# Design review: a nanobody against a MarR family transcriptional regulator

This site posed a problem of mixed chemistry. Its helices carried lysine, arginine and small polar side chains, which are costly to pull out of water, while the neighbouring strands and loop mixed polar residues with methionine and leucine. A binder had to accommodate both on one surface.

The target, a bacterial MarR family transcriptional regulator: MKNAKQSRCVIGIKGQTPDPDYPVDIWFDSLKSVANVLSKENQELLKVIAEQQPQSVTELAALTGRAVSNVSRTLKTLGKYSLVEMQSTKTMLRPTVIHQEFLVVVNNDK

The starting nanobody, 122 residues long: QVQLVETGGGLVQPGGSLRLSCTASGYTFKDSGSNWVRQAPGKGLEWLSGIFDDGDFTYYVDSVKGRFTISRDNAKNTLYLQMNSLQPDDTAVYFCARDAGGSFEPFASDYWGQGTQVTVSS

The predicted pose of the binder on its target:
């Protein structure tokens, strides 16, 4: 399991030339997609996961006052971009945060 | 009436493969996630794998990762479990279950199938 305080996530935009000084961890289709995925609301959810370490999606929903279905959809989106990992047990899935610090690299040369 | 029906179980030798199917009716299958759960003889229920409504995300317990593959065909209202490299410890009744509102707590599911027996024996 990665230590979130020691791991800065470098985000790049697909189709742009990678900078060797900033190796990209996660590729997004566009800056618009970055803004949508790392919205204020989604960043707050990541913070709750990291700080309160819920043991289930149901617990996370309760902690945030959000419907379970809403939280589940957000977790699916964040998991698609590798921002959340779902750890399985024999009875449930527990969300964990991979990164809490982000650097977005935009290279307009292409 | 919500109904889930598992098929595809049977007797297979160690190292063999089986493909389980679960046909759903009585609800909008494409709007719900789905899970596979098993119960070995004399043991409790064990969640194995889950899949989101559109199939983009799949999840597995460590004991089946790399051997089992969950998939779905929303046009046929069918959930699948491809099981490869089967071992005697995989002997169990296999159930499909509807995900209860995206909770990822399959044992809180409101609807389950009847189960299909898988026996792995030389």
């Amino acid at each position: 399991m990665k230590n979130a305080k020691q791991s800065r996530c470098v985000i790049g935009i697909k189709g742009q030339t990678p900078d060797p000084d900033y190796p990209v961890d996660i590729w997004f289709d566009s800056l618009k997609s970055v803004a949508n995925v790392l919205s204020k609301e989604n960043q707050e959810l990541l913070k709750v996961i990291a700080e309160q370490q819920p043991q289930s999606v149901t617990e996370l929903a309760a902690l945030t006052g959000r419907a379970v279905s809403n939280v589940s959809r957000t977790l699916k989106t964040l998991g698609k971009y590798s921002l959340v990992e779902m750890q399985s047990t024999k009875t449930m899935l527990r969300p964990t945060v991979i990164h809490q610090e982000f650097l977005v690299v935009v290279n307009n040369d292409k | 009436q919500v109904q889930l029906v598992e098929t595809g179980g049977g007797l297979v030798q160690p190292g063999g493969s089986l493909r389980l199917s679960c046909t759903a009716s009585g609800y909008t299958f494409k709007d719900s996630g789905s899970n596979w759960v098993r119960q070995a003889p004399g043991k409790g229920l064990e969640w194995l794998s889950g899949i989101f409504d559109d199939g983009d995300f799949t999840y597995y317990v460590d004991s089946v990762k790399g051997r089992f593959t969950i998939s779905r065909d929303n046009a046929k209202n069918t959930l699948y479990l491809q099981m490869n490299s089967l071992q005697p410890d995989d002997t169990a009744v296999y159930f499909c279950a509807r995900d209860a509102g995206g909770s990822f707590e399959p044992f809180a599911s409101d609807y389950w199938g009847q189960g299909t027996q898988v026996t792995v024996s030389s």

Every structure and binding outcome here was computed, and nothing was measured. Residues are numbered sequentially along each chain, without an antibody numbering scheme. All mutations were in the binder, and each candidate was made from the running best and compared with it.

## Asp56→Lys

Asp56→Lys appeared detrimental to predicted binding and was dropped. It reversed a charge in CDR2, the second binding loop. Neither the start nor this candidate could be placed reliably on the target, so no contact explained the result.

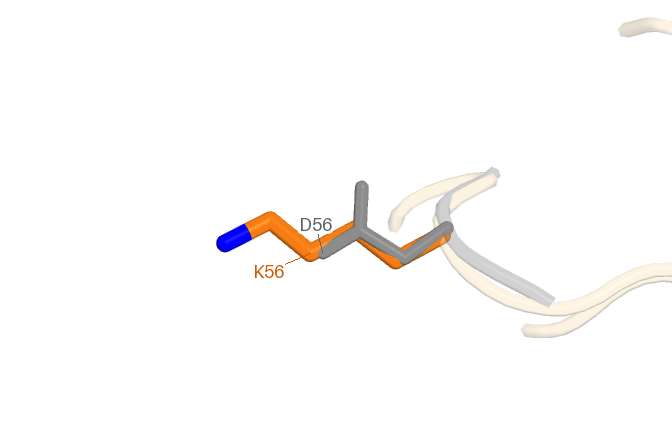
Asp56→Lys, with the old binder laid onto the new pose, the old side chain gray and the new one orange; target residues, blue in close-ups, are too distant to appear. Dashes in these pictures mark polar contacts in a single prediction; the text goes by what most predictions agree on, which may be fewer bonds.

## Phe104→Ala

Phe104→Ala seemed to hurt modelled binding and was not kept. It cut an aromatic side chain in CDR3 down to a methyl group. Lost hydrophobic surface was a plausible cause, but the pose was uncertain both before and after.

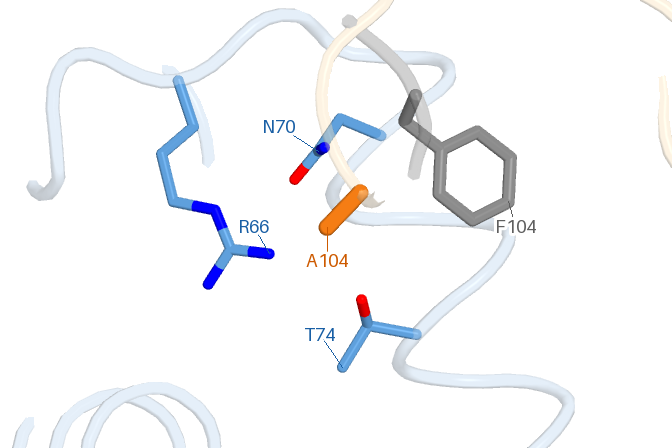
Phe104→Ala, with the old binder laid onto the new pose, beside target Arg66, Asn70 and Thr74.

## Pro106→Ile

Checked in silico, Pro106→Ile looked like a large upgrade and became the running best. A well-defined pose emerged, in which this CDR3 residue packed against target Thr91 and made a backbone-to-backbone hydrogen bond with it. Proline lacks an amide hydrogen and restricts the chain, so replacing it may have let the two backbones pair.

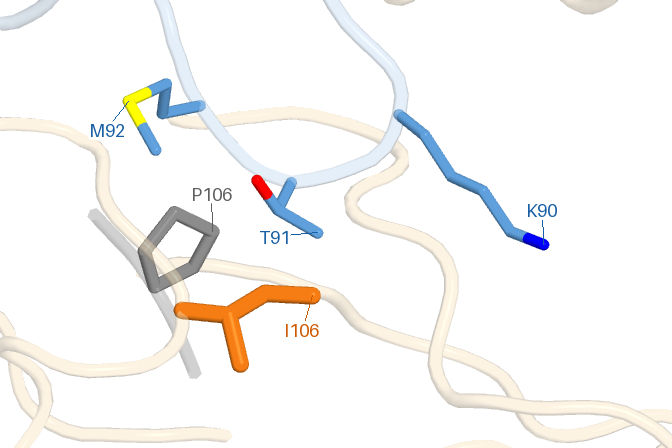
Pro106→Ile beside target Lys90, Thr91 and Met92.

## Phe52→Val

The Phe52→Val variant, set against the running best, was a weaker predicted binder and was discarded. Either side chain at this CDR2 position rested against target Lys76, but binder Phe107 lost its contact with target Thr91. The ring probably covered the lysine's hydrocarbon stem better than valine could.

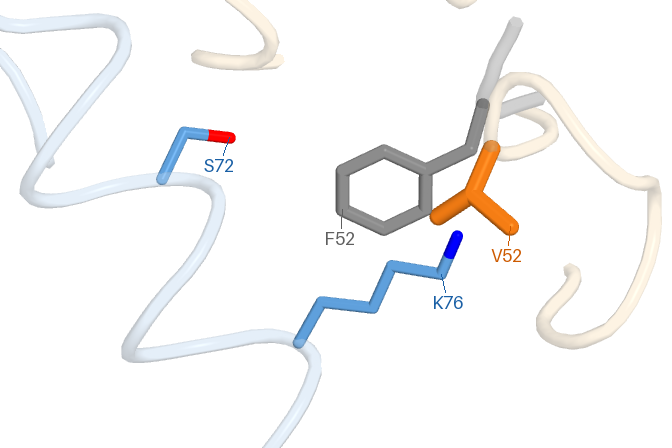
Phe52→Val with target Ser72 and Lys76.

## Phe57→Thr

I'd call Phe57→Thr a predicted winner for binding, and it was carried forward. In CDR2, phenylalanine had leaned on target Lys80, whereas threonine lay against target Lys76. A smaller, more polar residue may have suited this charged helix face better.

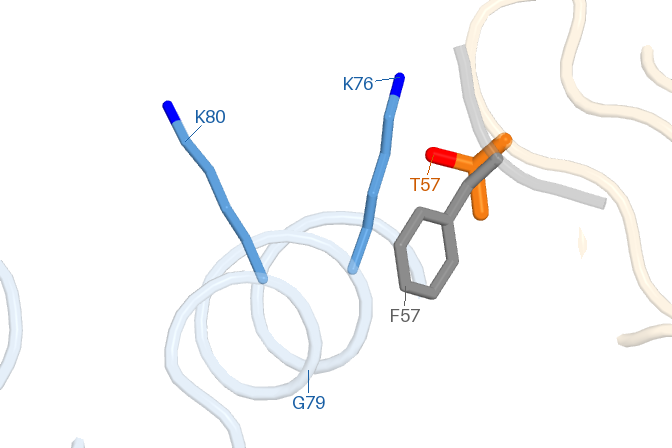
Phe57→Thr near target Lys76, Gly79 and Lys80.

## Phe107→Glu

With Phe107→Glu, the binder was predicted to bind about as strongly as the running best, which stayed in place. This CDR3 position gave up its packing against target Thr91, while binder Phe52 gained contact with target Ser72. The ring's contribution was apparently small or readily offset.

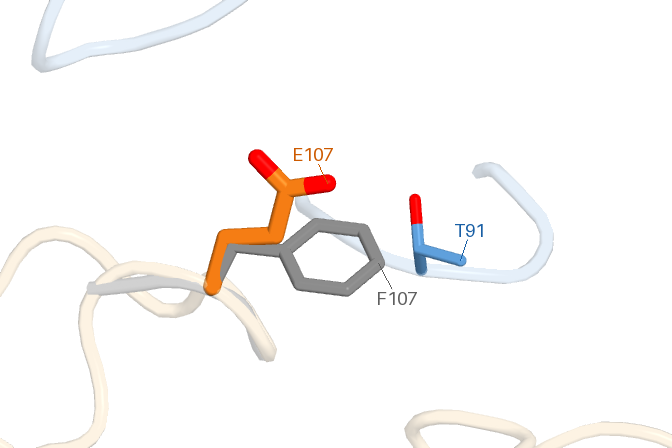
Phe107→Glu beside target Thr91.

## Tyr59→Trp

Tyr59→Trp appeared detrimental to computed binding, so tyrosine stayed. Both rings reached from CDR2 to the hydrophobic patch formed by target Met86 and Leu93. The unchanged partners did not explain the loss, though the bulkier indole may have fitted less comfortably.

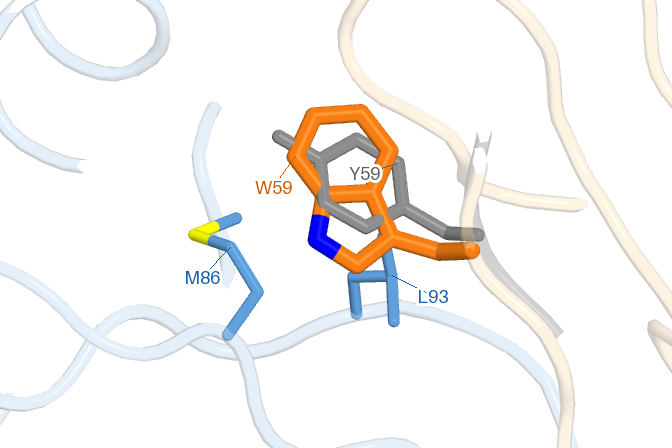
Tyr59→Trp with target Met86 and Leu93.

## Asp54→Asn + Gly101→Lys

Asp54→Asn + Gly101→Lys seemed not to matter for predicted binding, and neither was kept. In CDR2, the salt bridge from Asp54 to target Lys76 gave way to a glancing contact. In CDR3, glycine had only grazed target Val68, Ser69 and Ser72, whereas lysine packed against Val68. The mutations could have cancelled out, or each could have mattered little.

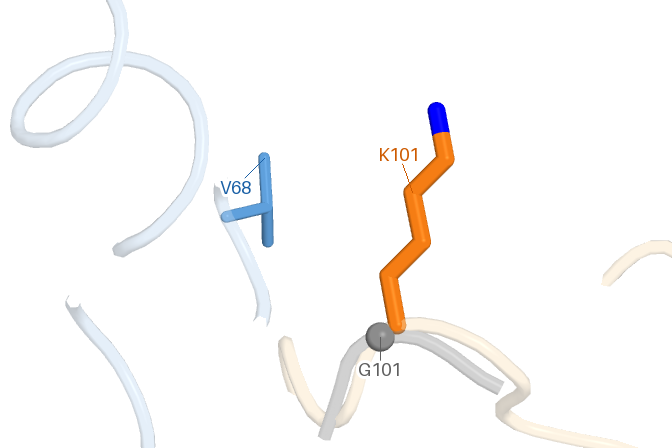
Gly101→Lys beside target Val68.

## Tyr59→Leu

Checked in silico, Tyr59→Leu looked like a severe downgrade and was rejected. Leucine retained contact with target Leu93 but no longer reached Met86. Together with the tryptophan result, this suggested that the patch needed a particular size and shape as well as hydrophobicity.

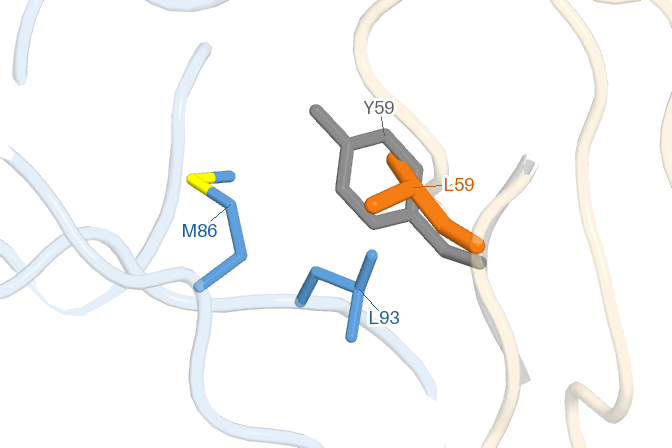
Tyr59→Leu with target Met86 and Leu93.

## Phe104→Met + Phe107→Ser

The Phe104→Met + Phe107→Ser variant was a weaker modelled binder than the running best and was set aside. Methionine preserved Phe104's packing and backbone hydrogen bond with target Leu93, while serine let go of target Thr91. Binder Phe52 gained contact with target Ser72, whose hydrogen bond to the binder backbone shifted from Gly102 to Gly101. Neither mutation was tried alone, so the loss could not be assigned to one.

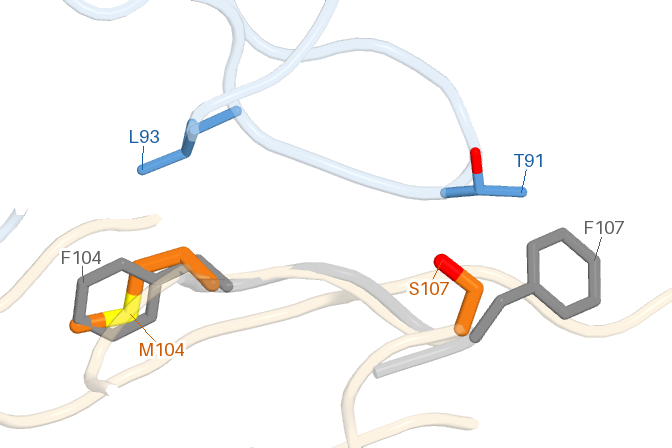
Phe104→Met + Phe107→Ser with target Thr91 and Leu93.

## Phe104→Glu

I'd call Phe104→Glu a heavy loser for predicted binding, and phenylalanine stayed. The original residue had engaged target Leu93 through both side chain and backbone, but with glutamate no reliable pose remained. The cost of pressing a carboxylate against a hydrophobic surface was a likely reason.

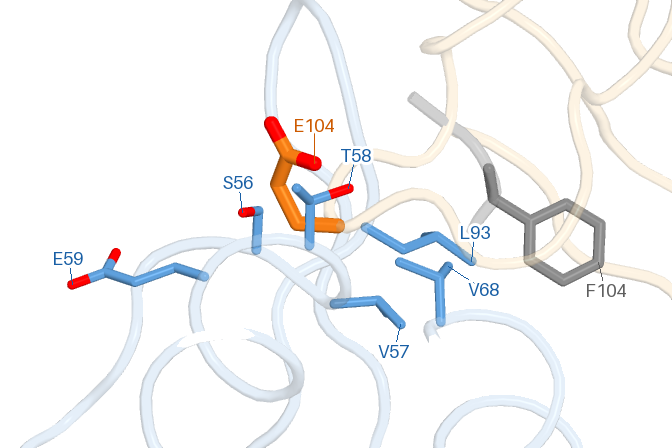
Phe104→Glu laid onto the earlier design's pose, among target Ser56, Val57, Thr58, Glu59, Val68 and Leu93.

## Thr57→Gln

On evaluation, Thr57→Gln was expected to bind about as strongly as the running best, so threonine remained. Packing against target Lys76 was exchanged for a hydrogen bond to that residue's backbone. Either polar side chain seemed to serve here.

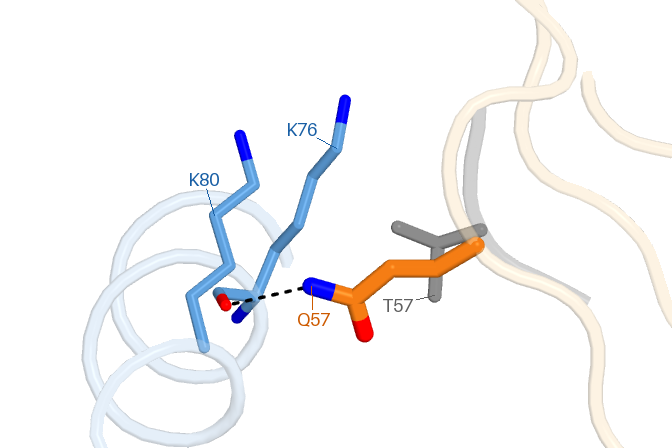
Thr57→Gln near target Lys76 and Lys80.

## Ser103→Gln

Ser103→Gln appeared inconsequential for modelled binding and was not adopted. The longer CDR3 side chain kept contact with target Val57, reached Val68 and hydrogen-bonded to Thr58. Meanwhile, binder framework residue Val61 lost contact with target Ser88. That loss, or the cost of ordering a flexible glutamine, may have offset the gains.

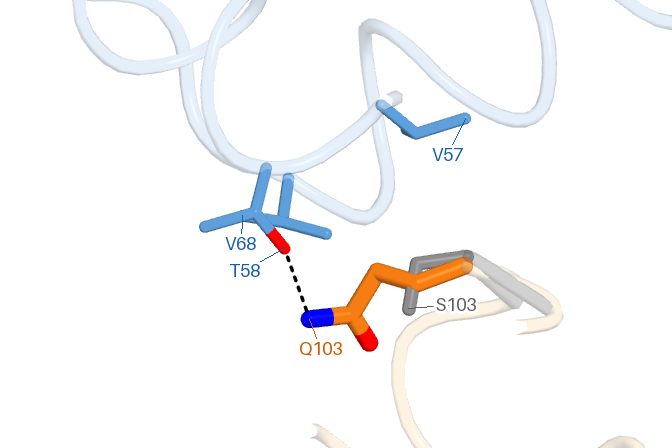
Ser103→Gln with target Val57, Thr58 and Val68.

## Ile106→Gln

Ile106→Gln seemed to hurt predicted binding badly, and isoleucine was retained. The local packing and backbone bond to target Thr91 survived. However, binder Phe104 lost its backbone bond to target Leu93, and binder Glu105 lost its bond to the backbone of target Val57.

New contacts from binder Phe52, Tyr60 and Gly101 to target Ser72, Ser88 and Ser69, respectively, did not compensate. An available backbone amide thus seemed insufficient: the branched, hydrophobic isoleucine probably also helped hold its CDR3 neighbours in register.

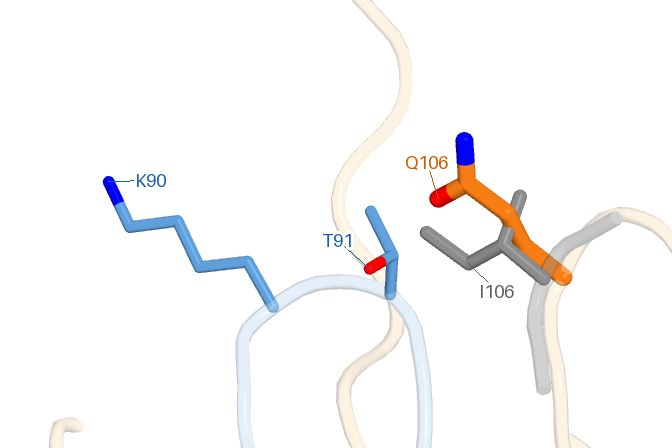
Ile106→Gln beside target Lys90 and Thr91.

## Gly33→Val + Ser109→Met

Checked in silico, Gly33→Val + Ser109→Met looked like an upgrade and became the running best. Neither position, in CDR1 and CDR3 respectively, touched the target consistently before or after, and binder Asp56 lost a salt bridge to target Lys76. The contacts therefore did not explain the gain. Better packing within the nanobody was one possibility, but any credit belonged to the pair.

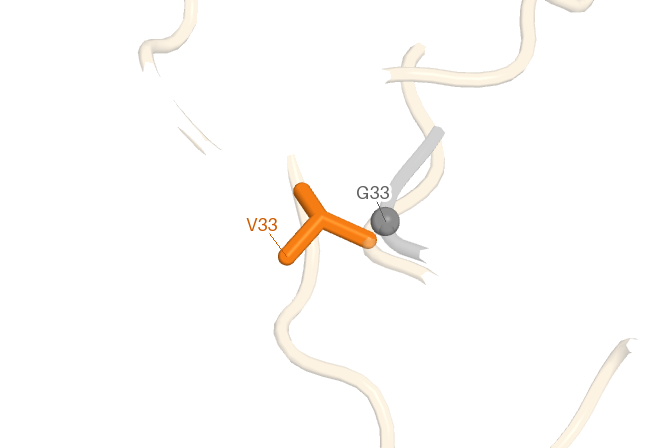
Gly33→Val, with no target residue near enough to be drawn.

## Gly101→Phe

The Gly101→Phe variant, set against the running best, was a roughly equivalent predicted binder and was not kept. The ring settled against target Val68, where glycine had only brushed the helix. Covering this valine apparently brought little net benefit.

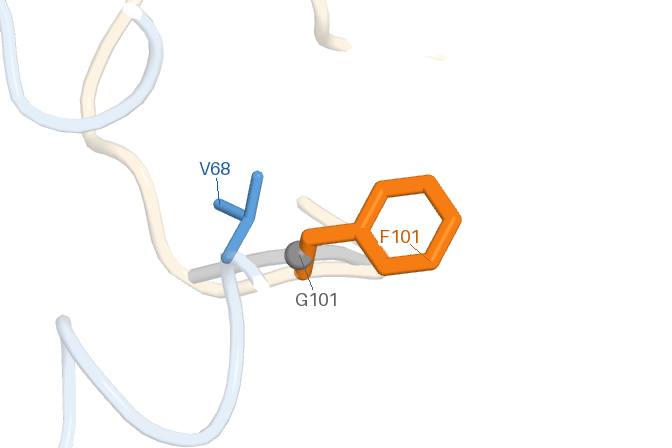
Gly101→Phe beside target Val68.

## Glu105→Asp

I'd call Glu105→Asp neutral for computed binding, and glutamate stayed. From CDR3, it had packed against target Ser56 and Met92 and hydrogen-bonded to the Thr58 side chain and the backbones of Val57 and Thr58. The shorter aspartate kept only the Met92 contact and the Thr58 side-chain bond. Binder Phe107 gained contact with target Met92, while binder Ser103 lost target Val57. The full network seemed dispensable, at least with the charge preserved.

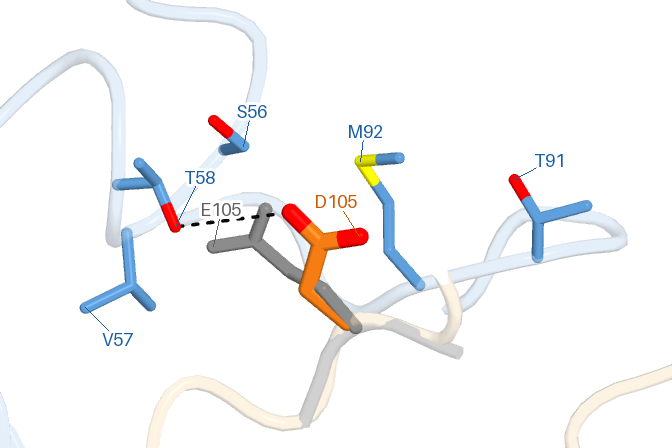
Glu105→Asp among target Ser56, Val57, Thr58, Thr91 and Met92.

## Gly101→Asp

With Gly101→Asp, the binder was predicted to bind about as strongly as the running best, and glycine remained. Aspartate replaced faint helix contacts with packing against target Val68, as lysine and phenylalanine had done. Such different side chains faring alike suggested a permissive position.

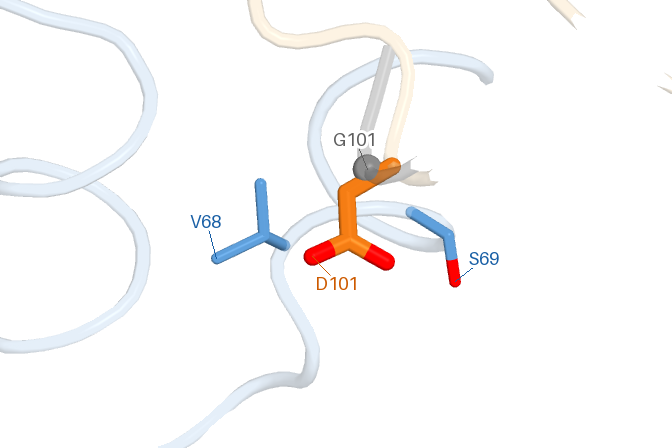
Gly101→Asp near target Val68 and Ser69.

## The overall best design

The best candidate carried Gly33→Val + Phe57→Thr + Pro106→Ile + Ser109→Met. It ranked far above the start in predicted binding and had a confidently modelled interface.

Its sequence: QVQLVETGGGLVQPGGSLRLSCTASGYTFKDSVSNWVRQAPGKGLEWLSGIFDDGDTTYYVDSVKGRFTISRDNAKNTLYLQMNSLQPDDTAVYFCARDAGGSFEIFAMDYWGQGTQVTVSS

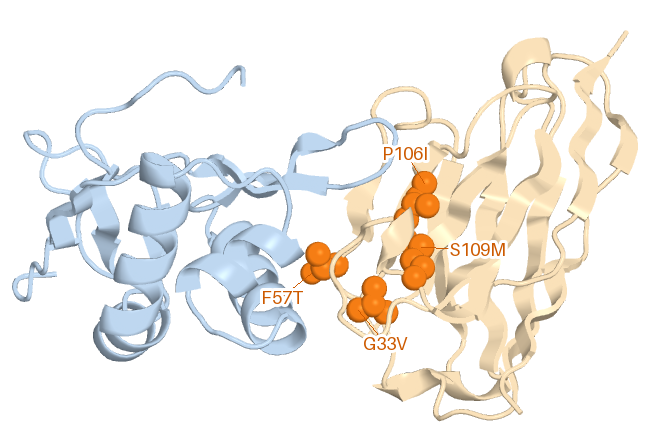
The whole final complex, with the target pale blue, the binder pale orange and the side chains that differ from the start as orange spheres.

## What this target wants from a binder

The predictions favored a CDR3 whose backbone paired with target Leu93 and Thr91, through phenylalanine at binder position 104 and isoleucine at 106. In CDR2, they favored tyrosine at 59 spanning target Met86 and Leu93, with phenylalanine at 52 and a polar residue at 57 beside target Lys76. Binder Val33 and Met109 were favored together despite making no steady target contact.

The modelled interface also included binder framework Trp47 against target Ser88, Thr91 and Leu93, and salt bridges from binder Asp53 and Asp54 to target Arg73 and Lys76, respectively. None of these was tested in isolation. Binder positions 101, 103, 105 and 107 tolerated the single mutations tried, but added contacts there brought no predicted gain.

The predictions argued most strongly against proline or glutamine at binder position 106, glutamate at 104 and leucine at 59. They also disfavored small side chains at 52 and 104, tryptophan at 59, phenylalanine at 57 and, in the starting design, lysine at 56.